# Edits to a minibinder against the sensory histidine kinase AtoS

The target was the sensory histidine kinase AtoS from Gammaproteobacteria.

Target sequence: MAVIAIDRQGDVTTMNPAAEVITGYQRHELVGQPYSMLFDNTQFYSPVLDTLEHGTEHVALEISFPGRDRTIELSVTTSRIHNTHGEMIGALVIFSDLTARKRNPAPHGASRNASPHWVS

Starting binder: MAELVRHRLRQAKNHQQRVAAVREGKRILKEERAGQGDGEDDDTRFTLLKTRLVKAIIENVDDEDETMALVDIATDGLP

In silico complex, binder last:
Amino acid sequence: MAVIAIDRQGDVTTMNPAAEVITGYQRHELVGQPYSMLFDNTQFYSPVLDTLEHGTEHVALEISFPGRDRTIELSVTTSRIHNTHGEMIGALVIFSDLTARKRNPAPHGASRNASPHWVS
Amino acid sequence: MAELVRHRLRQAKNHQQRVAAVREGKRILKEERAGQGDGEDDDTRFTLLKTRLVKAIIENVDDEDETMALVDIATDGLP
Repeated sequence: MAVIAIDRQGDVTTMNPAAEVITGYQRHELVGQPYSMLFDNTQFYSPVLDTLEHGTEHVALEISFPGRDRTIELSVTTSRIHNTHGEMIGALVIFSDLTARKRNPAPHGASRNASPHWVS
Repeated sequence: MAELVRHRLRQAKNHQQRVAAVREGKRILKEERAGQGDGEDDDTRFTLLKTRLVKAIIENVDDEDETMALVDIATDGLP
């Protein structure tokens, strides 16, 4: 389970080793950087912003993350983080890699699905 | 479960007490999972419970290295 913490300004404050593996970025590359700079053009960006700005909690959203070498399917959860005085200090981003699930090749539906073979 | 873990983490005086708090929360989370029915809402609820446990740790443990170690304990062996 990957964990990233983000401050009120949207900058990454820490991440665990699972997050490094999944994202393809090392902690030293991300800490202190805006999370939006590293997740450009992904659905991952909007849920995190919504949590920071509006306090919306997103649970197990399935998104496509454009990793460094390949697209990764993620289950993403976002929630606000508060200090012991109840003040919001940032957001928690928890995610898991769904691409480890293998799909059976879809059986081509029926023997009646013979059209491509004939047409060619 | 999250309130129990938060309370115990705030009262803890050392790493071993914080580990014990996290392990108790994990045990309760596993028991709640085992008592649930089958369904998509149960998977979402389990994800939410895991998130609340991790959130309790991050919000109540000051040392970053200890925080991540406790998160690893909390999440180890969970789907």

All structures and binding outcomes described here were predicted by computation rather than measured.

1. The first candidate carried E59->L, and its predicted affinity fell. In binder helix 3, E59 had rested against target I81 and H82 and hydrogen-bonded to the H82 backbone. Leucine kept only the I81 contact. Its side chain cannot form hydrogen bonds, which probably explains the loss. The starting design remained the current lead.

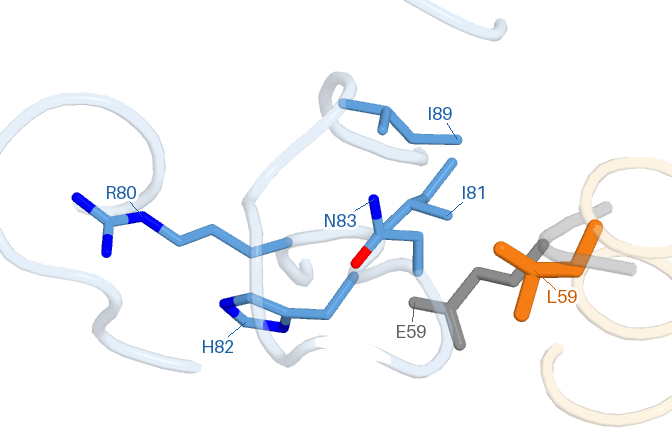
E59->L near target I81 and H82, with the old side chain in gray, the new one in orange and target residues in blue. Dashes in these pictures mark polar contacts in a single prediction; the text follows the consensus of the predictions, so the two can differ.

2. Placing E59->K, E64->W and T75->N in the current lead made predicted binding much weaker. The edits reversed the charge beside target H82, removed a glutamate that had bonded to target T14 and R27, and replaced a threonine touching target M1. This candidate could not be positioned reliably on the target, so its new contacts were unknown.

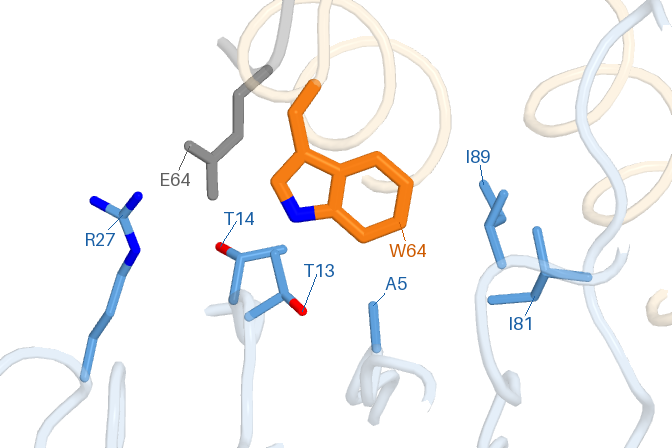
E64->W with target T13, T14 and R27.

3. After L48->V and I58->K, modelled binding was about the same. The smaller V48 still reached target V59, while K58 kept target I81 and exchanged L92 for A5. The long hydrocarbon stem of lysine may have stood in for isoleucine. Binder E64 also lost its salt bridge to target R27. Neither edit was kept.

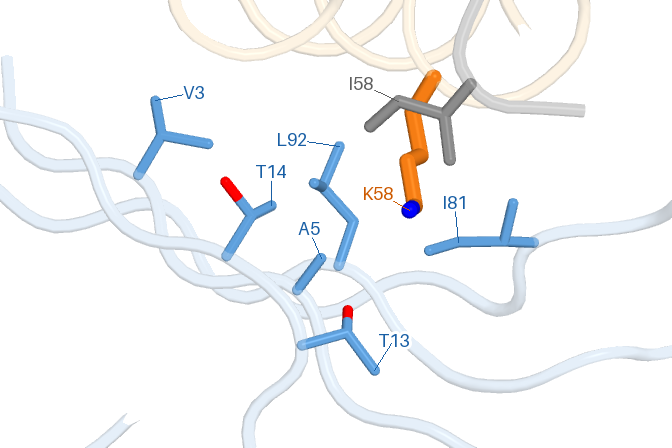
I58->K with target A5, I81 and L92.

4. Predicted affinity after T51->V improved, and this candidate became the current lead. Threonine had touched target T77 and I94, whereas valine touched only I94. Replacing a hydroxyl with a methyl group plausibly suited that nonpolar strand residue. Elsewhere, binder T47 picked up target T77, and binder D72 met target P17 and took over from E64 as the salt-bridge partner of target R27.

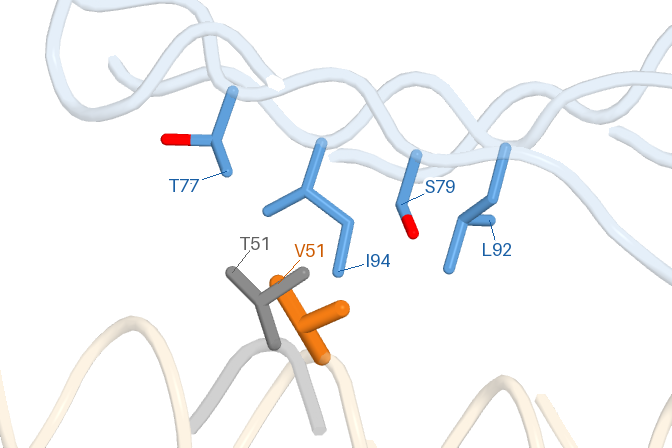
T51->V with target T77, L92 and I94.

5. The binder was next modified by V51->T and M68->S, and its computed affinity held steady. The restored threonine still touched target I94. Binder M68 had lain against target T14 and R27, while serine hydrogen-bonded to R27, and the binder shifted on the target. That bond or the shift may have offset the loss of valine. The current lead kept V51 and M68.

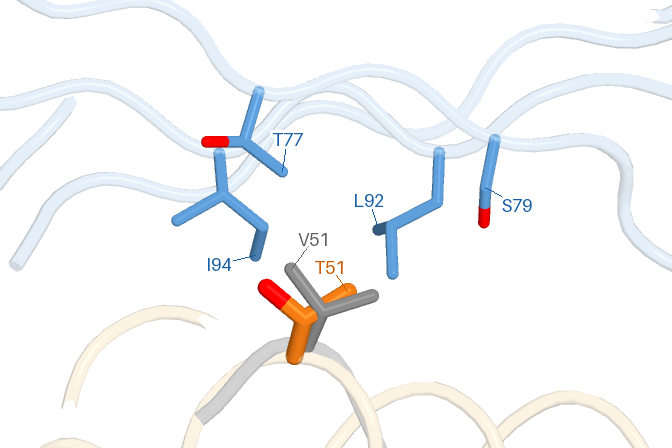
V51->T with target T77, S79 and I94.

6. E59->F and D72->P, introduced together, sharply reduced predicted binding, and no dependable bound arrangement emerged. Phenylalanine could not supply the hydrogen bond to the target H82 backbone, nor proline the salt bridge to target R27. Proline may also have distorted binder helix 4, since it lacks the backbone NH that helices rely on. Both edits were dropped.

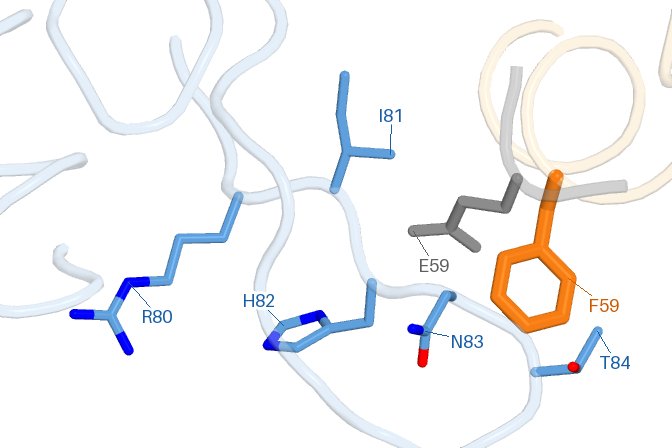
E59->F with target I81, H82 and N83.

7. With E3->A, modelled binding was essentially unchanged. This position in binder helix 1 made no lasting contact with the target as either glutamate or alanine, which fits the neutral result. Binder L78 lost touch with target M1 at no evident cost. The edit was not carried forward.

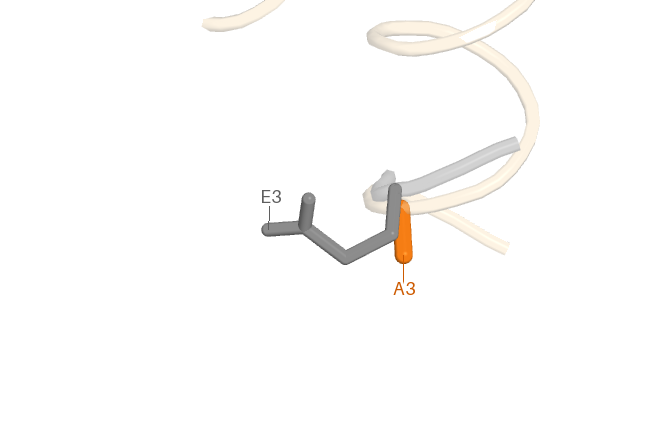
E3->A, with no target residue near enough to be drawn.

8. Predicted affinity after Q36->M and V54->F rose, making this candidate the current lead. Binder position 36 lay in a loop and had no steady target contact before or after. In helix 3, F54 covered the same hydrophobic patch as valine, formed by target V3, L92 and I94. Binder V51 gained target L92 and binder V71 gained target T14, while binder T75 and L78 left target M1. The ring may have adjusted the packing favorably, but neither edit was tested alone.

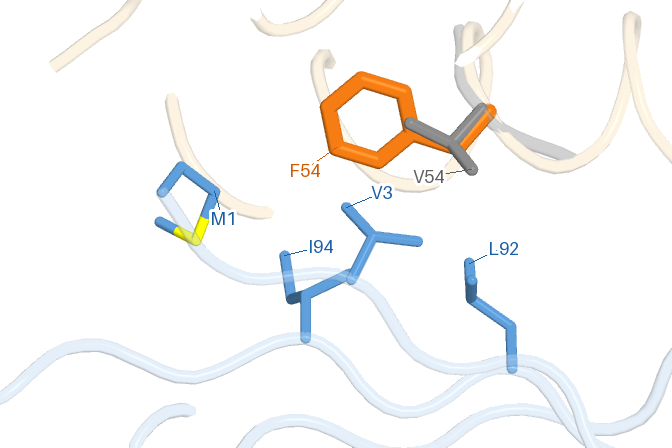
V54->F with target V3, L92 and I94.

9. This candidate combined D43->Q, V71->K and T75->W, and its predicted affinity fell steeply. Binder position 43 stayed out of the interface. V71 had fitted against target V3 and T14, but lysine only grazed V3 and N16. At binder position 75, tryptophan traded a hydrogen bond to target N16 for contact with target M1, V3 and I94, while binder F54 lost I94. Added charge and bulk probably disturbed the hydrophobic patch, and the edits were discarded.

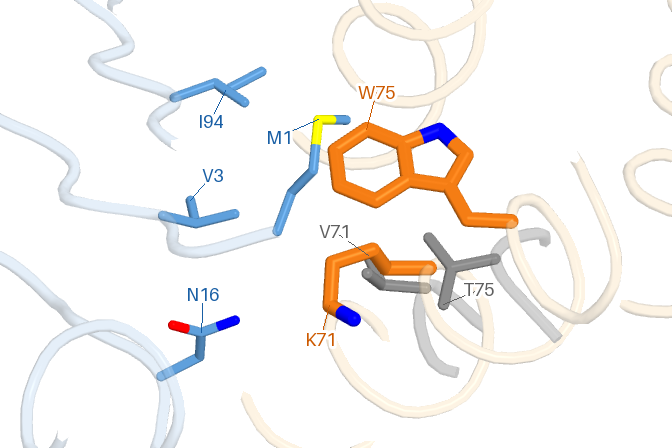
T75->W and V71->K with target M1, V3, N16 and I94, the old binder overlaid on the new pose.

10. F54->I, M68->D and V71->L, placed in the current lead, left computed binding about where it was. I54 held target L92 and I94 but touched M1 instead of V3. D68 gave up methionine's contact with target V31 and formed a hydrogen bond to target T14 and a salt bridge to R27. L71 lost target V3 and merely brushed T14. Polar gains may have balanced poorer packing, and the lead stayed as it was.

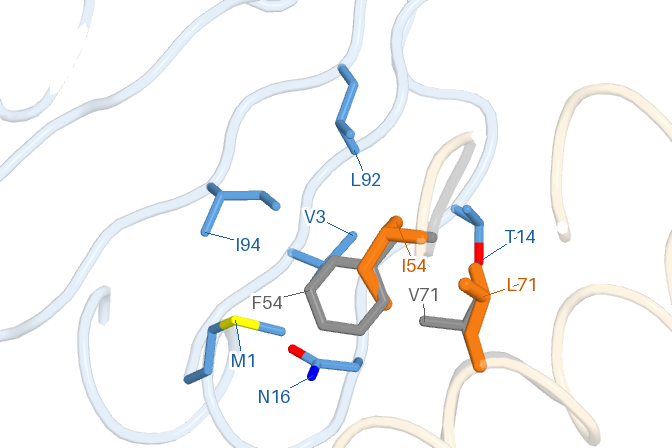
F54->I and V71->L with target V3, T14, L92 and I94.

11. After K30->L, K50->V and F54->V, modelled binding improved, and all three edits entered the current lead. Position 30, in binder helix 2, had no stable target contact in either form. K50 had touched only target M1, whereas V50 also reached I94, and V54 covered target V3, L92 and I94 as phenylalanine had. Binder F46 gained target M1 and binder K55 settled against target S79, although binder E40 came near the like-charged target E62. A wider nonpolar face at position 50 is a plausible reason for the gain, but that edit was not isolated.

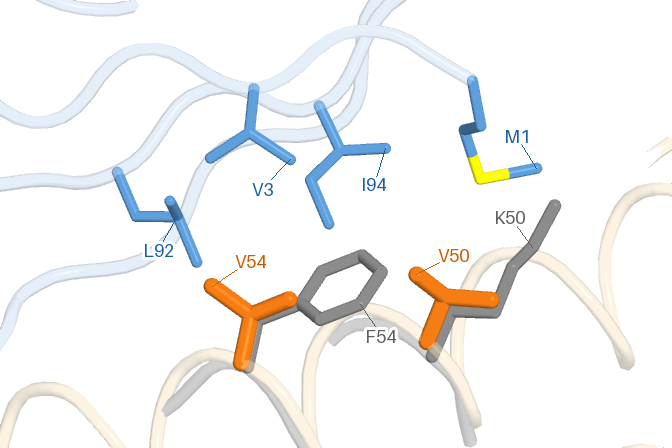
F54->V and K50->V with target M1, V3, L92 and I94.

12. Predicted affinity after D72->L was reduced, so the aspartate stayed. It had rested on target P17 and paired with target R27, while leucine touched only target N16. In helix 3, binder V54 also lost target V3 and I94. This suggests that the salt bridge helped seat the binder well beyond position 72 itself.

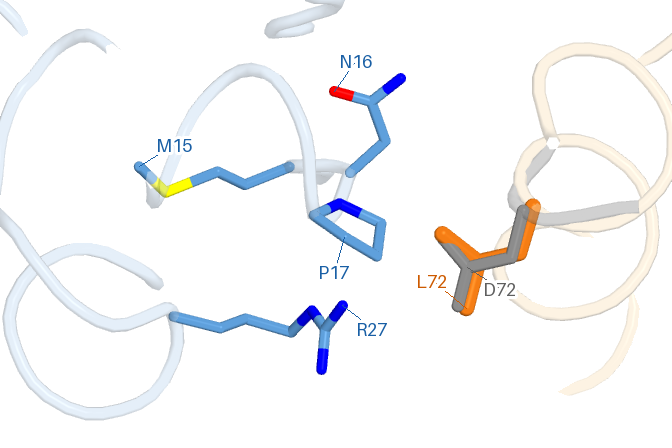
D72->L with target N16, P17 and R27.

13. The binder then received V54->A, E59->L and D72->W, and its computed affinity dropped greatly. Within the target's hydrophobic patch, the short alanine reached only L92. L59 again lost target H82. W72 spread over target N16, P17 and R27 and hydrogen-bonded to the M15 backbone, but could not form the salt bridge. Its new contacts apparently did not make up for the combined losses, and nothing was kept.

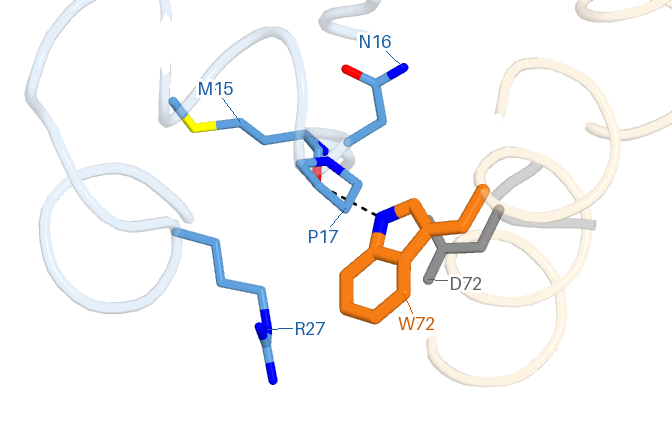
D72->W with target M15, N16, P17 and R27.

14. Putting V51->I, E59->N and M68->W into the current lead weakened predicted binding severely. I51 touched target T77 and I94, as valine did in the lead. The shorter N59 lost the backbone hydrogen bond and only skimmed target H82, N83 and T84. W68 left target R27 to lie against A5, T13 and T14. The binder shifted, and its V54 lost target V3 and I94. The missing bond and the bulky ring may both have contributed, and the candidate was set aside.

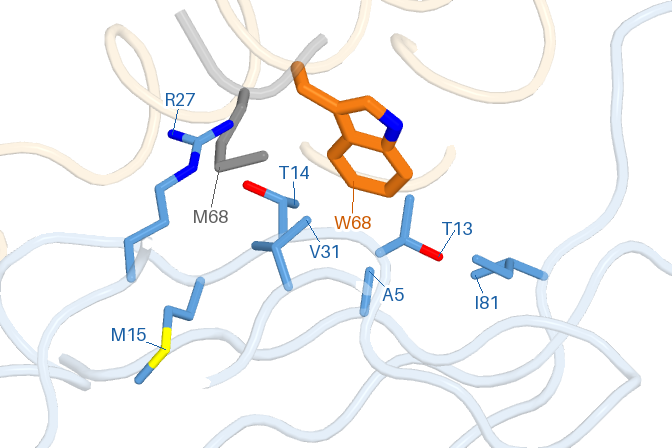
M68->W with target A5, T13, T14 and R27.

15. With E40->R, V54->T and E59->F, modelled binding was far poorer. R40 removed the like-charge pairing with target E62 but found no steady partner. The more polar T54 kept target L92 and lost V3 and I94. F59 lay against target H82, N83 and T84 without the backbone hydrogen bond. These losses probably outweighed any relief from repulsion, and the current lead stood.

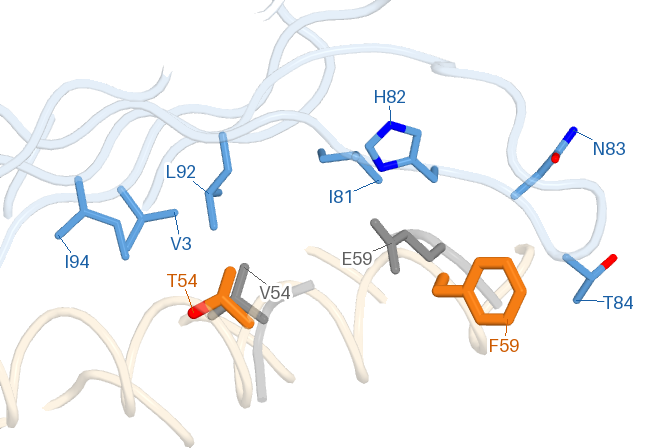
E59->F and V54->T with target V3, H82, N83, T84, L92 and I94.

16. Predicted affinity after V54->I, K55->S and M68->Y was much lower. Binder K55 had hydrogen-bonded to target S79 and the R80 backbone, whereas serine only grazed target L92. I54 lost target I94. Y68 left target T14, lay along M15, N16, P17 and R27, and hydrogen-bonded to target E20. The binder moved, and its D72 lost the salt bridge to target R27. Isoleucine had been tolerated at position 54 in candidate 10, so the other two edits seem the likelier causes.

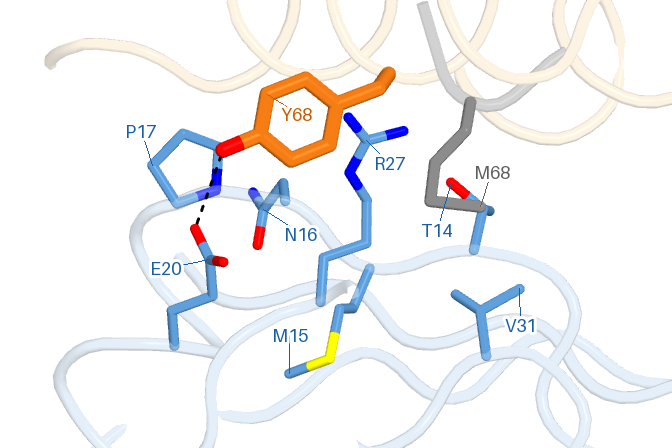
M68->Y with target M15, N16, P17, E20 and R27.

The best design overall was candidate 11, which differed from the start by K30->L, Q36->M, K50->V and T51->V. It was predicted to bind far better than the start, and its interface was modelled with confidence.

Final binder: MAELVRHRLRQAKNHQQRVAAVREGKRILLEERAGMGDGEDDDTRFTLLVVRLVKAIIENVDDEDETMALVDIATDGLP

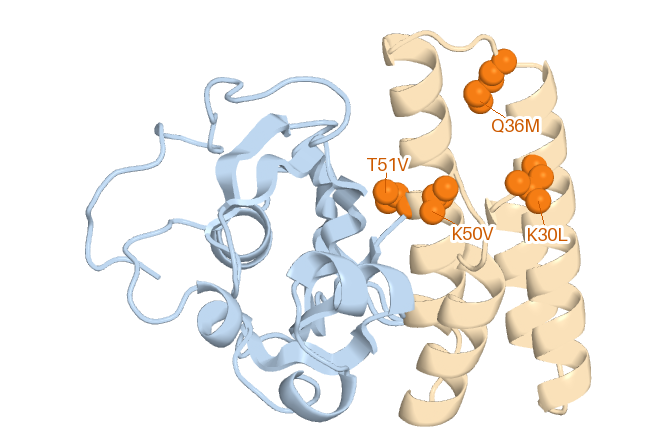
The final complex, with the target in pale blue, the binder in pale orange and side chains that differ from the start as orange spheres.

Against this target, the predictions favor a nonpolar face on binder helix 3, with valines at 50, 51 and 54 covering target M1, V3, T77, L92 and I94. Position 54 also accommodated phenylalanine and, in one combination, isoleucine, while alanine and threonine covered less of the patch. Further along, the favored residues are long and polar: K55 to reach target S79 and the R80 backbone, and E59 to reach the target H82 backbone. Every candidate that replaced E59 fared worse, although only leucine was tested alone.

On binder helix 4, the predictions favor D72 paired with target R27, a compact nonpolar V71 against target V3 and T14, and T75 hydrogen-bonded to target N16. Methionine suited position 68, and small polar residues there were tolerated alongside other edits. Large aromatics at 68, 72 or 75, lysine at 71 and proline at 72 seem best avoided, since each appeared only in candidates with several edits and much weaker predicted binding.